Editing an antibody Fv against an XRE-family HTH domain

The target is the XRE-family HTH domain DNA-binding transcriptional regulator from Ignavigranum ruoffiae.

Target sequence: MVANQPGKRIKELRIEKNLLQEKLAGYLNVSQQTVSKIETGTSDIPYDLLIKLADFFKVSIDYIYGRTEIRDMLTEEKIMNEYNEIISSYTHLNKIDQKTIRTIIKRLEEAEKEKR

Starting Fv, numbered sequentially along each chain: VH: EVQLVESGGGLVQPGGSLRLSCAASGFTVLFYRMHWVRQAPGKGLEWVARIIVYYGVTNYADSVKGRFTISADTSKNTAYLQMNSLRAEDTAVYYCARMVESSYDNSKDYWGQGTLVTVSS VL: DIQMTQSPSSLSASVGDRVTITCRASQDGNKYVAWYQQKPGKAPKLLIYSADTLESGVPSRFSGSGSGTDFTLTISSLQPEDFATYYCQQLLDFPYTFGQGTKVEIK

Modelled complex:
Amino acid sequence: MVANQPGKRIKELRIEKNLLQEKLAGYLNVSQQTVSKIETGTSDIPYDLLIKLADFFKVSIDYIYGRTEIRDMLTEEKIMNEYNEIISSYTHLNKIDQKTIRTIIKRLEEAEKEKR
Amino acid sequence: EVQLVESGGGLVQPGGSLRLSCAASGFTVLFYRMHWVRQAPGKGLEWVARIIVYYGVTNYADSVKGRFTISADTSKNTAYLQMNSLRAEDTAVYYCARMVESSYDNSKDYWGQGTLVTVSS
Amino acid sequence: DIQMTQSPSSLSASVGDRVTITCRASQDGNKYVAWYQQKPGKAPKLLIYSADTLESGVPSRFSGSGSGTDFTLTISSLQPEDFATYYCQQLLDFPYTFGQGTKVEIK
Repeated sequence: MVANQPGKRIKELRIEKNLLQEKLAGYLNVSQQTVSKIETGTSDIPYDLLIKLADFFKVSIDYIYGRTEIRDMLTEEKIMNEYNEIISSYTHLNKIDQKTIRTIIKRLEEAEKEKR
Repeated sequence: EVQLVESGGGLVQPGGSLRLSCAASGFTVLFYRMHWVRQAPGKGLEWVARIIVYYGVTNYADSVKGRFTISADTSKNTAYLQMNSLRAEDTAVYYCARMVESSYDNSKDYWGQGTLVTVSS
Repeated sequence: DIQMTQSPSSLSASVGDRVTITCRASQDGNKYVAWYQQKPGKAPKLLIYSADTLESGVPSRFSGSGSGTDFTLTISSLQPEDFATYYCQQLLDFPYTFGQGTKVEIK
């Protein structure tokens, strides 16, 4: 593991996209100096910026903090492909079966909310 | 209800060691960032340390770096501050806190009652 | 380190007065500033976070403003329970420094 893991990973991701610190700072709505400090570990990465960084670079927070070496959002793309396949199959069902599927999803969604 | 309860304060000689505990209830320490803040008698607040428990990432004030260690034991839902090489200027009430660092969700700050550490000959 | 300089260090005011406390950061703090109230013998209580967001349960007479280096806590109509010491804190750079405090006293 590398010292200042999150800052160094953010710098690597920025350089890979050929972004100046100034451009990344604009996206985050912070100063260029703040981006420089985040990259060196002098500044923390506030949670709202951390989410923006993960979304922008399409990496997990676990990757940014070095808990994994898997950097890309394969899971997100896999989920979208899975959803598209489910939607395609759903549209080929008759209307009665479509309603049954919707009822099951609603029931399971309600059960998940009650756990929270 | 969320509660933080500090313990382990007391009188200690210069150069001595003390371990503070911050027992948490009503939330799981693993998913939060935990802080220690101290206040010398009659003085202002001084931030001491933070841990991002899930990642084990720690940060310290310069005045305590190398002498103090923040840690957490998730099985006991407790954060700790190990204080070594104590000096008179470390005399303070020590608070543990779960602070609101940014407004991503509806988090609320919680502070313990504080525990007094006195470093005196 | 980002130093936080509060002004004034103390003030005397009457119930109903508008009170303004300022905090200046030595370097850009963006919006990552919090304001706390502390009464003697008690832990600090969060009033404002992210410069201008009111913590749940805090009366609406409290407000915060500012970004960058200049931050303000305002109490629009001072109440008897508001006589306390107030601190700002920056939460961007390590160490997470507090201001020196502003004691608000009864006139």

All structures and binding effects described here are predicted by computation, and none has been measured.

The first mutant is VH R33I, and it ranks far worse than the starting design, which serves as the parent. VH R33, in CDR-H1, forms a salt bridge with D44, a loop residue of the target. Isoleucine is short, branched and uncharged, so it cannot pair with a carboxylate, and the mutant has no reliable predicted placement on the target. The charge pair probably helps anchor the Fv. The edit is dropped.

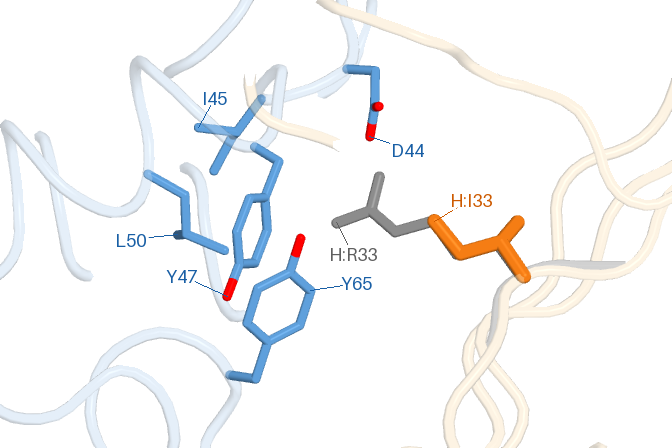
VH R33I laid onto the parent's pose near target D44, Y47 and Y65, with the old side chain in gray, the new one in orange and target residues in blue. Each close-up shows one of several predicted models, with close polar atoms joined by dashes; some don't hold up in repeat predictions, and the text doesn't count them.

With VH Y55R/Y104R, the modelled interaction gets much weaker. In the parent, VH Y55 of CDR-H2 lies against target I61, D62, Y65 and R67 and hydrogen bonds to D62, while VH Y104 of CDR-H3 rests on target Y47 and I51. Both rings give way to flexible, positive side chains, and the binding mode becomes uncertain. Arginine may fit these partly nonpolar surfaces poorly, but the pair does not show which edit is responsible. Neither is kept.

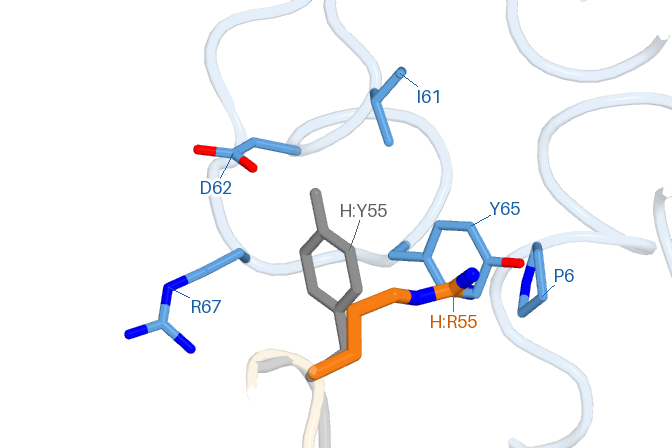
VH Y55R overlaid on the parent's pose, with target P6, I61, D62, Y65 and R67.

VH Y104R on its own also ranks far worse. The parent's contact with target Y47 and I51 gives way to a complex that cannot be modelled with confidence. This edit is thus enough to account for the previous result, which leaves the effect of VH Y55R unknown. The trouble may lie in bringing a long, positive side chain to this helix, and need not be the loss of the ring. The parent stays.

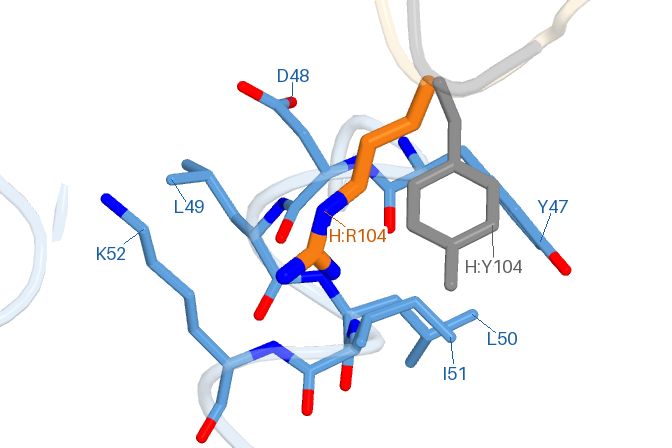
VH Y104R placed on the parent's pose beside the target stretch from Y47 to K52.

The next mutant combines VH S102D with VL L92F and ranks worse. VH S102, in CDR-H3, only grazes target Y47 and D48. Aspartate there contacts Y47 and hydrogen bonds to its backbone, but also puts a negative charge close to D48. In CDR-L3, VL F92 keeps what leucine had: contact with target T34, S43 and P46, and a main-chain hydrogen bond with D44. Elsewhere, VL N30 loses its hydrogen bond to the target N29 backbone, and VL Y32 loses touch with target L49. Charge repulsion or a shift caused by the larger ring could each explain the decline. Both edits are discarded.

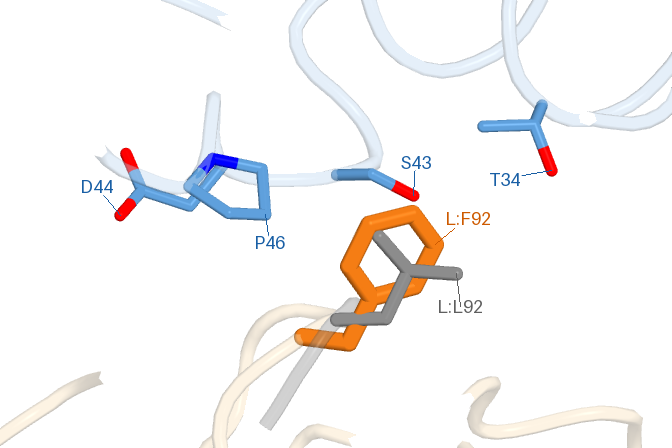
VL L92F with target T34, S43, D44 and P46.

For VH V57Y/M99R, the modelled interaction gets stronger. VH V57, in CDR-H2, touches target Y65. Tyrosine keeps that contact, extends to target P6 and hydrogen bonds to the backbone of A3. An aromatic ring suits the nonpolar faces of proline and tyrosine, and its hydroxyl can reach polar groups beyond them. VH position 99, in CDR-H3, makes no lasting contact with the target as either methionine or arginine. The new contacts point to VH Y57, although an indirect effect of VH R99 on its loop cannot be excluded. Both edits carry forward in the new parent.

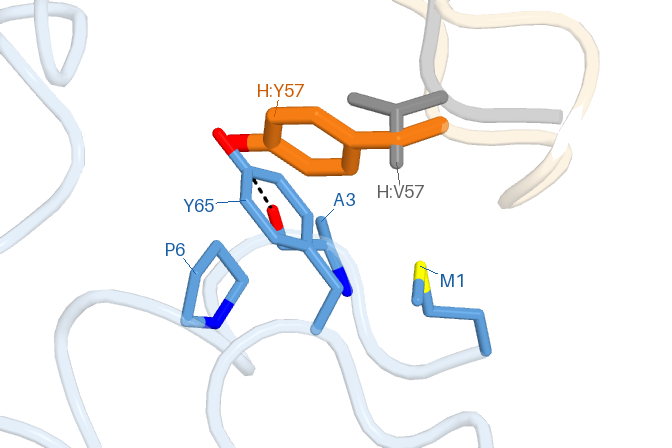
VH V57Y with target M1, A3, P6 and Y65.

VH Y54R/Y55H ranks far below this parent. VH Y54, in CDR-H2, lies along target R67 and hydrogen bonds to it through both backbone and side chain. Its neighbor VH Y55 covers the patch around target I61, D62 and Y65. The mutant finds no dependable pose. Arginine at VH 54 would face another positive charge, and histidine at VH 55 offers less surface and reach than tyrosine. Either could be costly, and neither is adopted.

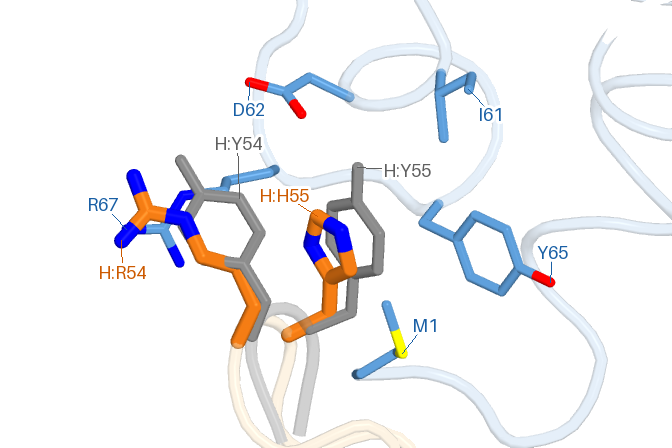
VH Y54R/Y55H superimposed on the parent's pose, with target M1, I61, D62, Y65 and R67.

The single edit VH I52F makes the modelled interaction much weaker. VH I52 sits in CDR-H2 against target Y65, and with phenylalanine the Fv can no longer be placed convincingly. Both side chains are hydrophobic, so shape is the likelier issue. VH Y55 and Y57 also meet target Y65, and there may be no room for another ring. Isoleucine is retained.

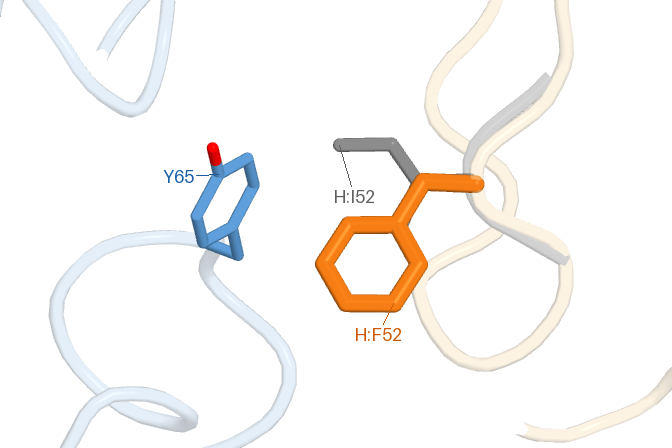
VH I52F laid onto the parent's pose next to target Y65.

Pairing VH V100P with VL D93Y gives a mutant that ranks worse. VL D93, in CDR-L3, forms a salt bridge with target K37 and a hydrogen bond with S43. Tyrosine gives up both, but hydrogen bonds to target T34 and lies against T34, K37 and S43. The VL L92 backbone also gains a hydrogen bond to target S43, and VH E101 is no longer close to the like charge of target D44. VH position 100 has no persistent target contact before or after, though proline could reshape CDR-H3. These mixed changes do not clearly explain the decline, and the parent is unchanged.

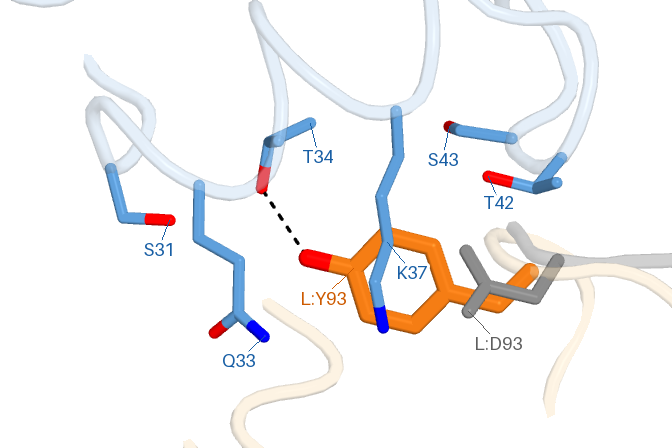
VL D93Y with target S31, Q33, T34, K37, T42 and S43.

The mutant carrying VH Y57K and VL Y96F ranks far worse. Lysine removes the ring that spans target P6 and Y65 and bonds to the A3 backbone. In CDR-L3, VL Y96 touches target D44 and hydrogen bonds to it, and phenylalanine lacks the hydroxyl for that bond. No trustworthy complex emerges. A charge on a nonpolar patch and a nonpolar ring beside a carboxylate are both plausible costs, but they cannot be separated here. Both edits are set aside.

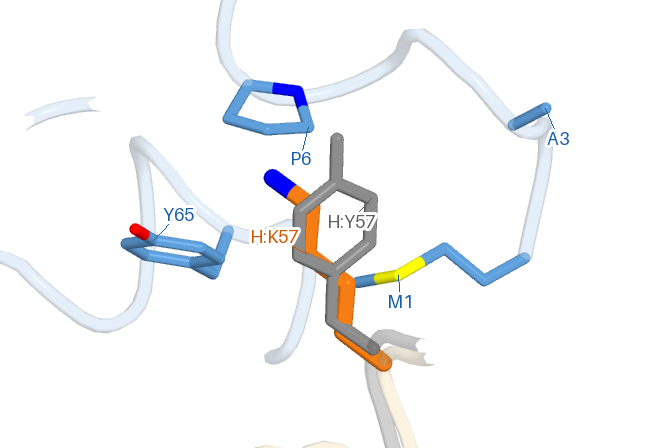
VH Y57K overlaid on the parent's pose, with target M1, A3, P6 and Y65.

Predicted binding also gets much weaker with VH Y57F and VL Y32L. Phenylalanine keeps the ring at VH 57 but cannot hydrogen bond to target A3. VL Y32, in CDR-L1, contacts target P46, D48 and L49 and hydrogen bonds to D48, whereas leucine is shorter and has no polar tip. The mutant's position on the target is unresolved. Since the edit at VH 57 is conservative, suspicion falls on VL Y32L, without proof. The parent keeps both tyrosines.

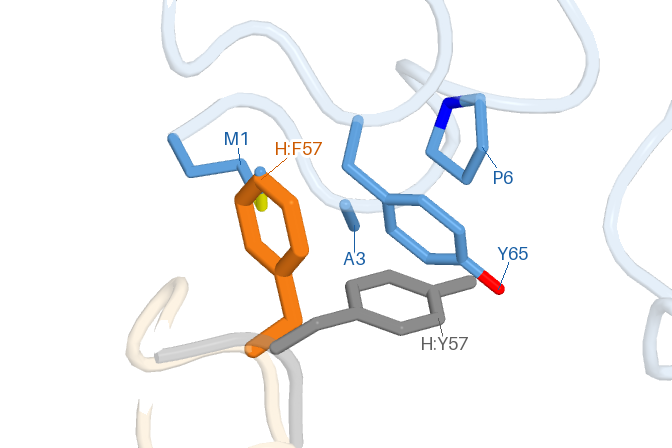
VH Y57F placed on the parent's pose among target M1, A3, P6 and Y65.

VH Y54F ranks far worse. The parent's tyrosine lies against target R67 and hydrogen bonds to it. In the mutant, the Fv adopts a different pose, and VH F54 has no consistent contact with the target. Only a hydroxyl has been removed, which suggests that its hydrogen bonding helps hold the original arrangement and that a ring alone is not enough. The edit is not taken forward.

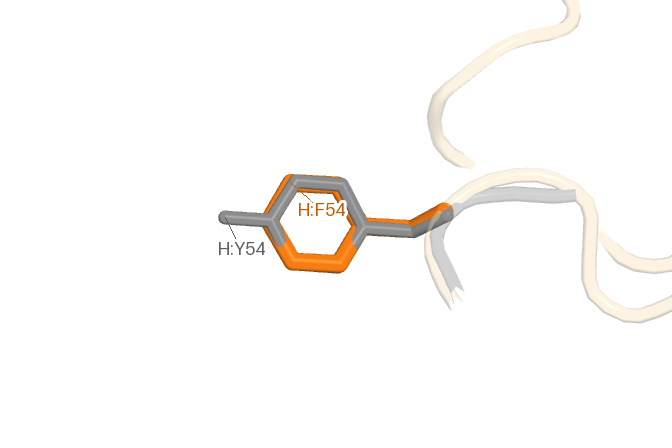
VH Y54F with the old binder laid onto the new pose, where no target residue is near enough to be drawn.

Combining VH Y57N with VL D28S leaves the modelled interaction much weaker. Asparagine can hydrogen bond, but lacks the length and flat surface with which VH Y57 meets target A3, P6 and Y65. VL D28, in CDR-L1, only brushes target S31 and T34 in this parent. The mutant has no well-defined pose. The slight contact at VL 28 makes VH Y57N the likelier cause, although every replacement of VH Y57 so far has come with a second edit. The parent stands.

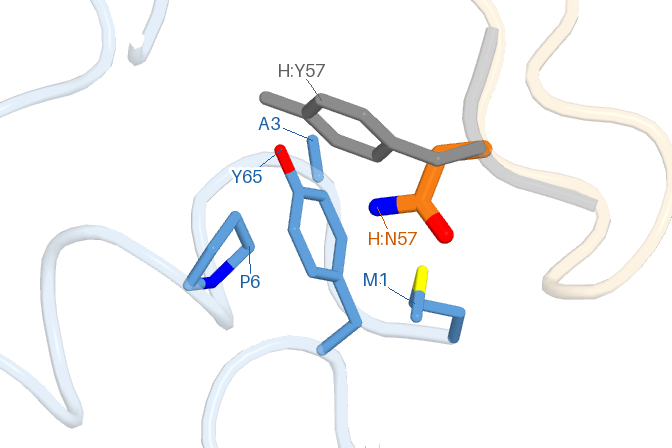
VH Y57N superimposed on the parent's pose, with target M1, A3, P6 and Y65.

Next is VL Y96K, which ranks better. Lysine preserves the contact that tyrosine makes with target D44 and replaces the neutral hydrogen bond with a salt bridge. It joins VH R33 and VH R50 around the same carboxylate, and its charge may also offset the nearby VH E101. Because this edit comes alone, the gain belongs to it, and it suggests that charge pairing matters more here than an aromatic ring. This mutant becomes the parent.

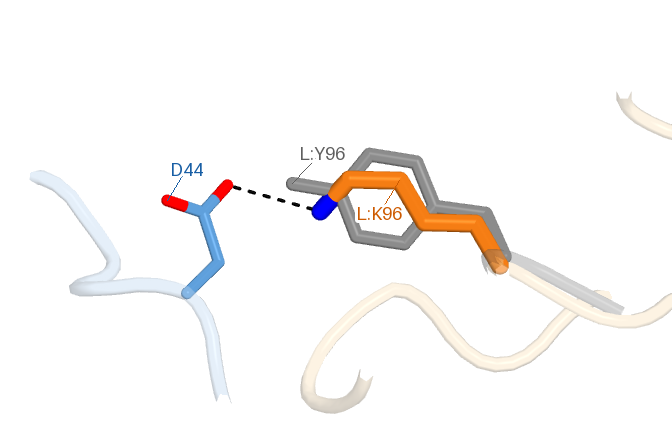
VL Y96K beside target D44.

With VH S102Y, the modelled interaction is essentially unchanged. Serine skims target P46, Y47 and D48, while tyrosine rests on P46 and hydrogen bonds to D44. The added contacts bring no clear benefit, perhaps because target D44 is already well supplied with partners. The position evidently has room for a large neutral side chain, but the parent keeps serine.

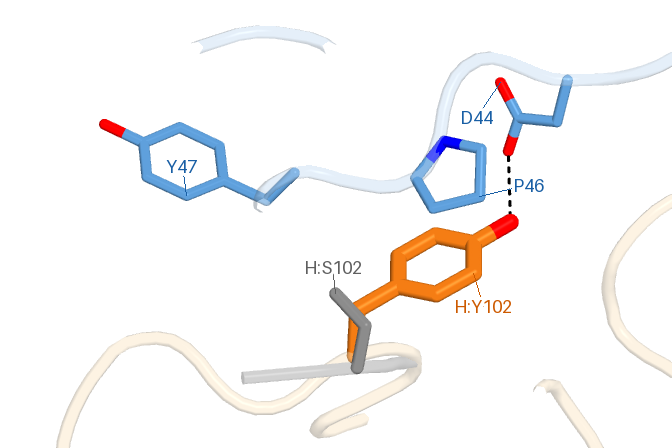
VH S102Y with the old binder laid onto the new pose, showing target D44, P46 and Y47.

VH Y104D ranks about level with the parent. Tyrosine at this point contacts target Y47, and aspartate hardly reaches it. The ring therefore appears dispensable in this parent. That fits the idea that arginine's length or positive charge caused the earlier drop, though VH Y104R was tried in the starting design. The edit is not carried forward.

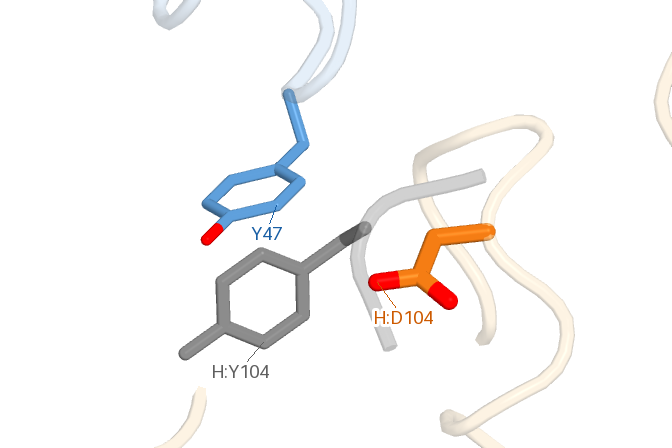
VH Y104D with the old binder laid onto the new pose, next to target Y47.

VL D93I leaves the ranking much as it was. The salt bridge to target K37 and the hydrogen bond to S43 disappear, and isoleucine makes only glancing contact with K37, T42 and S43. The VL L92 backbone gains a hydrogen bond to target S43, which may compensate. The salt bridge thus seems optional, and its loss is unlikely to explain by itself the earlier result for VH V100P with VL D93Y. The parent remains.

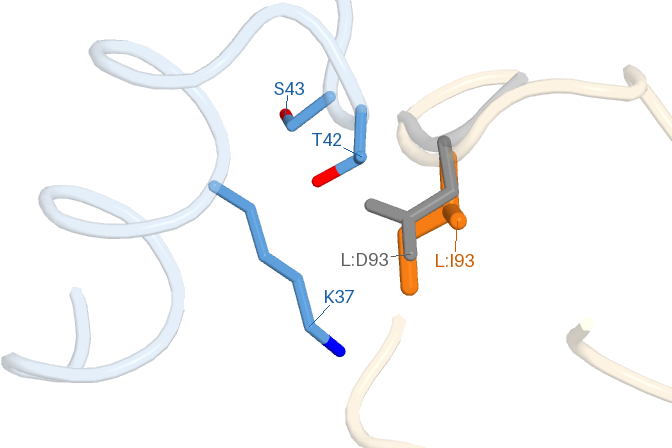
VL D93I with target K37, T42 and S43.

The best design overall carries VH V57Y/M99R and VL Y96K. It ranks far better than the start, and its interface is predicted with confidence.

Final Fv: VH: EVQLVESGGGLVQPGGSLRLSCAASGFTVLFYRMHWVRQAPGKGLEWVARIIVYYGYTNYADSVKGRFTISADTSKNTAYLQMNSLRAEDTAVYYCARRVESSYDNSKDYWGQGTLVTVSS VL: DIQMTQSPSSLSASVGDRVTITCRASQDGNKYVAWYQQKPGKAPKLLIYSADTLESGVPSRFSGSGSGTDFTLTISSLQPEDFATYYCQQLLDFPKTFGQGTKVEIK

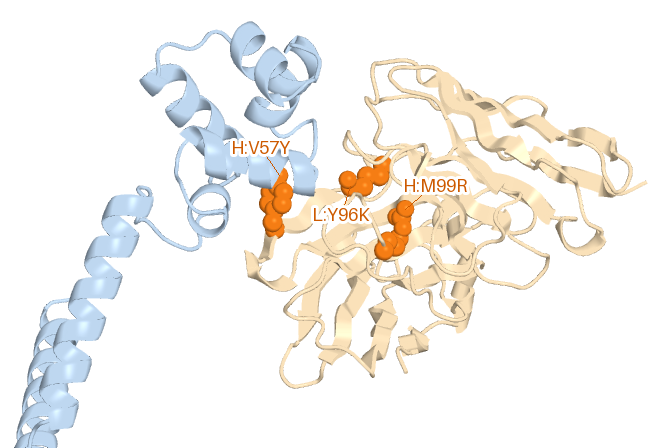
The whole final complex, with the target in pale blue, the binder in pale orange and the side chains that differ from the start as orange spheres.

The predictions favor a binder that surrounds target D44 with positive charge: arginine at VH 33 and lysine at VL 96, together with the untested VH R50. They also favor a closely fitted CDR-H2 on the target patch formed by P6, I61, D62, Y65 and R67. That means a compact hydrophobic residue at VH 52 and tyrosine, with its hydroxyl, at VH 54. Tyrosines at VH 55 and VH 57, and at VL 32 against target P46, D48 and L49, look worth keeping, though the evidence comes only from paired edits. VL L92 and F94 add main-chain hydrogen bonds to target D44 and T42.

There is more freedom at VH 102, VH 104 and VL 93, where adding or removing a contact can leave predicted binding unchanged. The predictions argue against isoleucine at VH 33, phenylalanine at VH 52 or VH 54, and arginine at VH 104. Less certainly, they discourage an acidic residue close to target D48.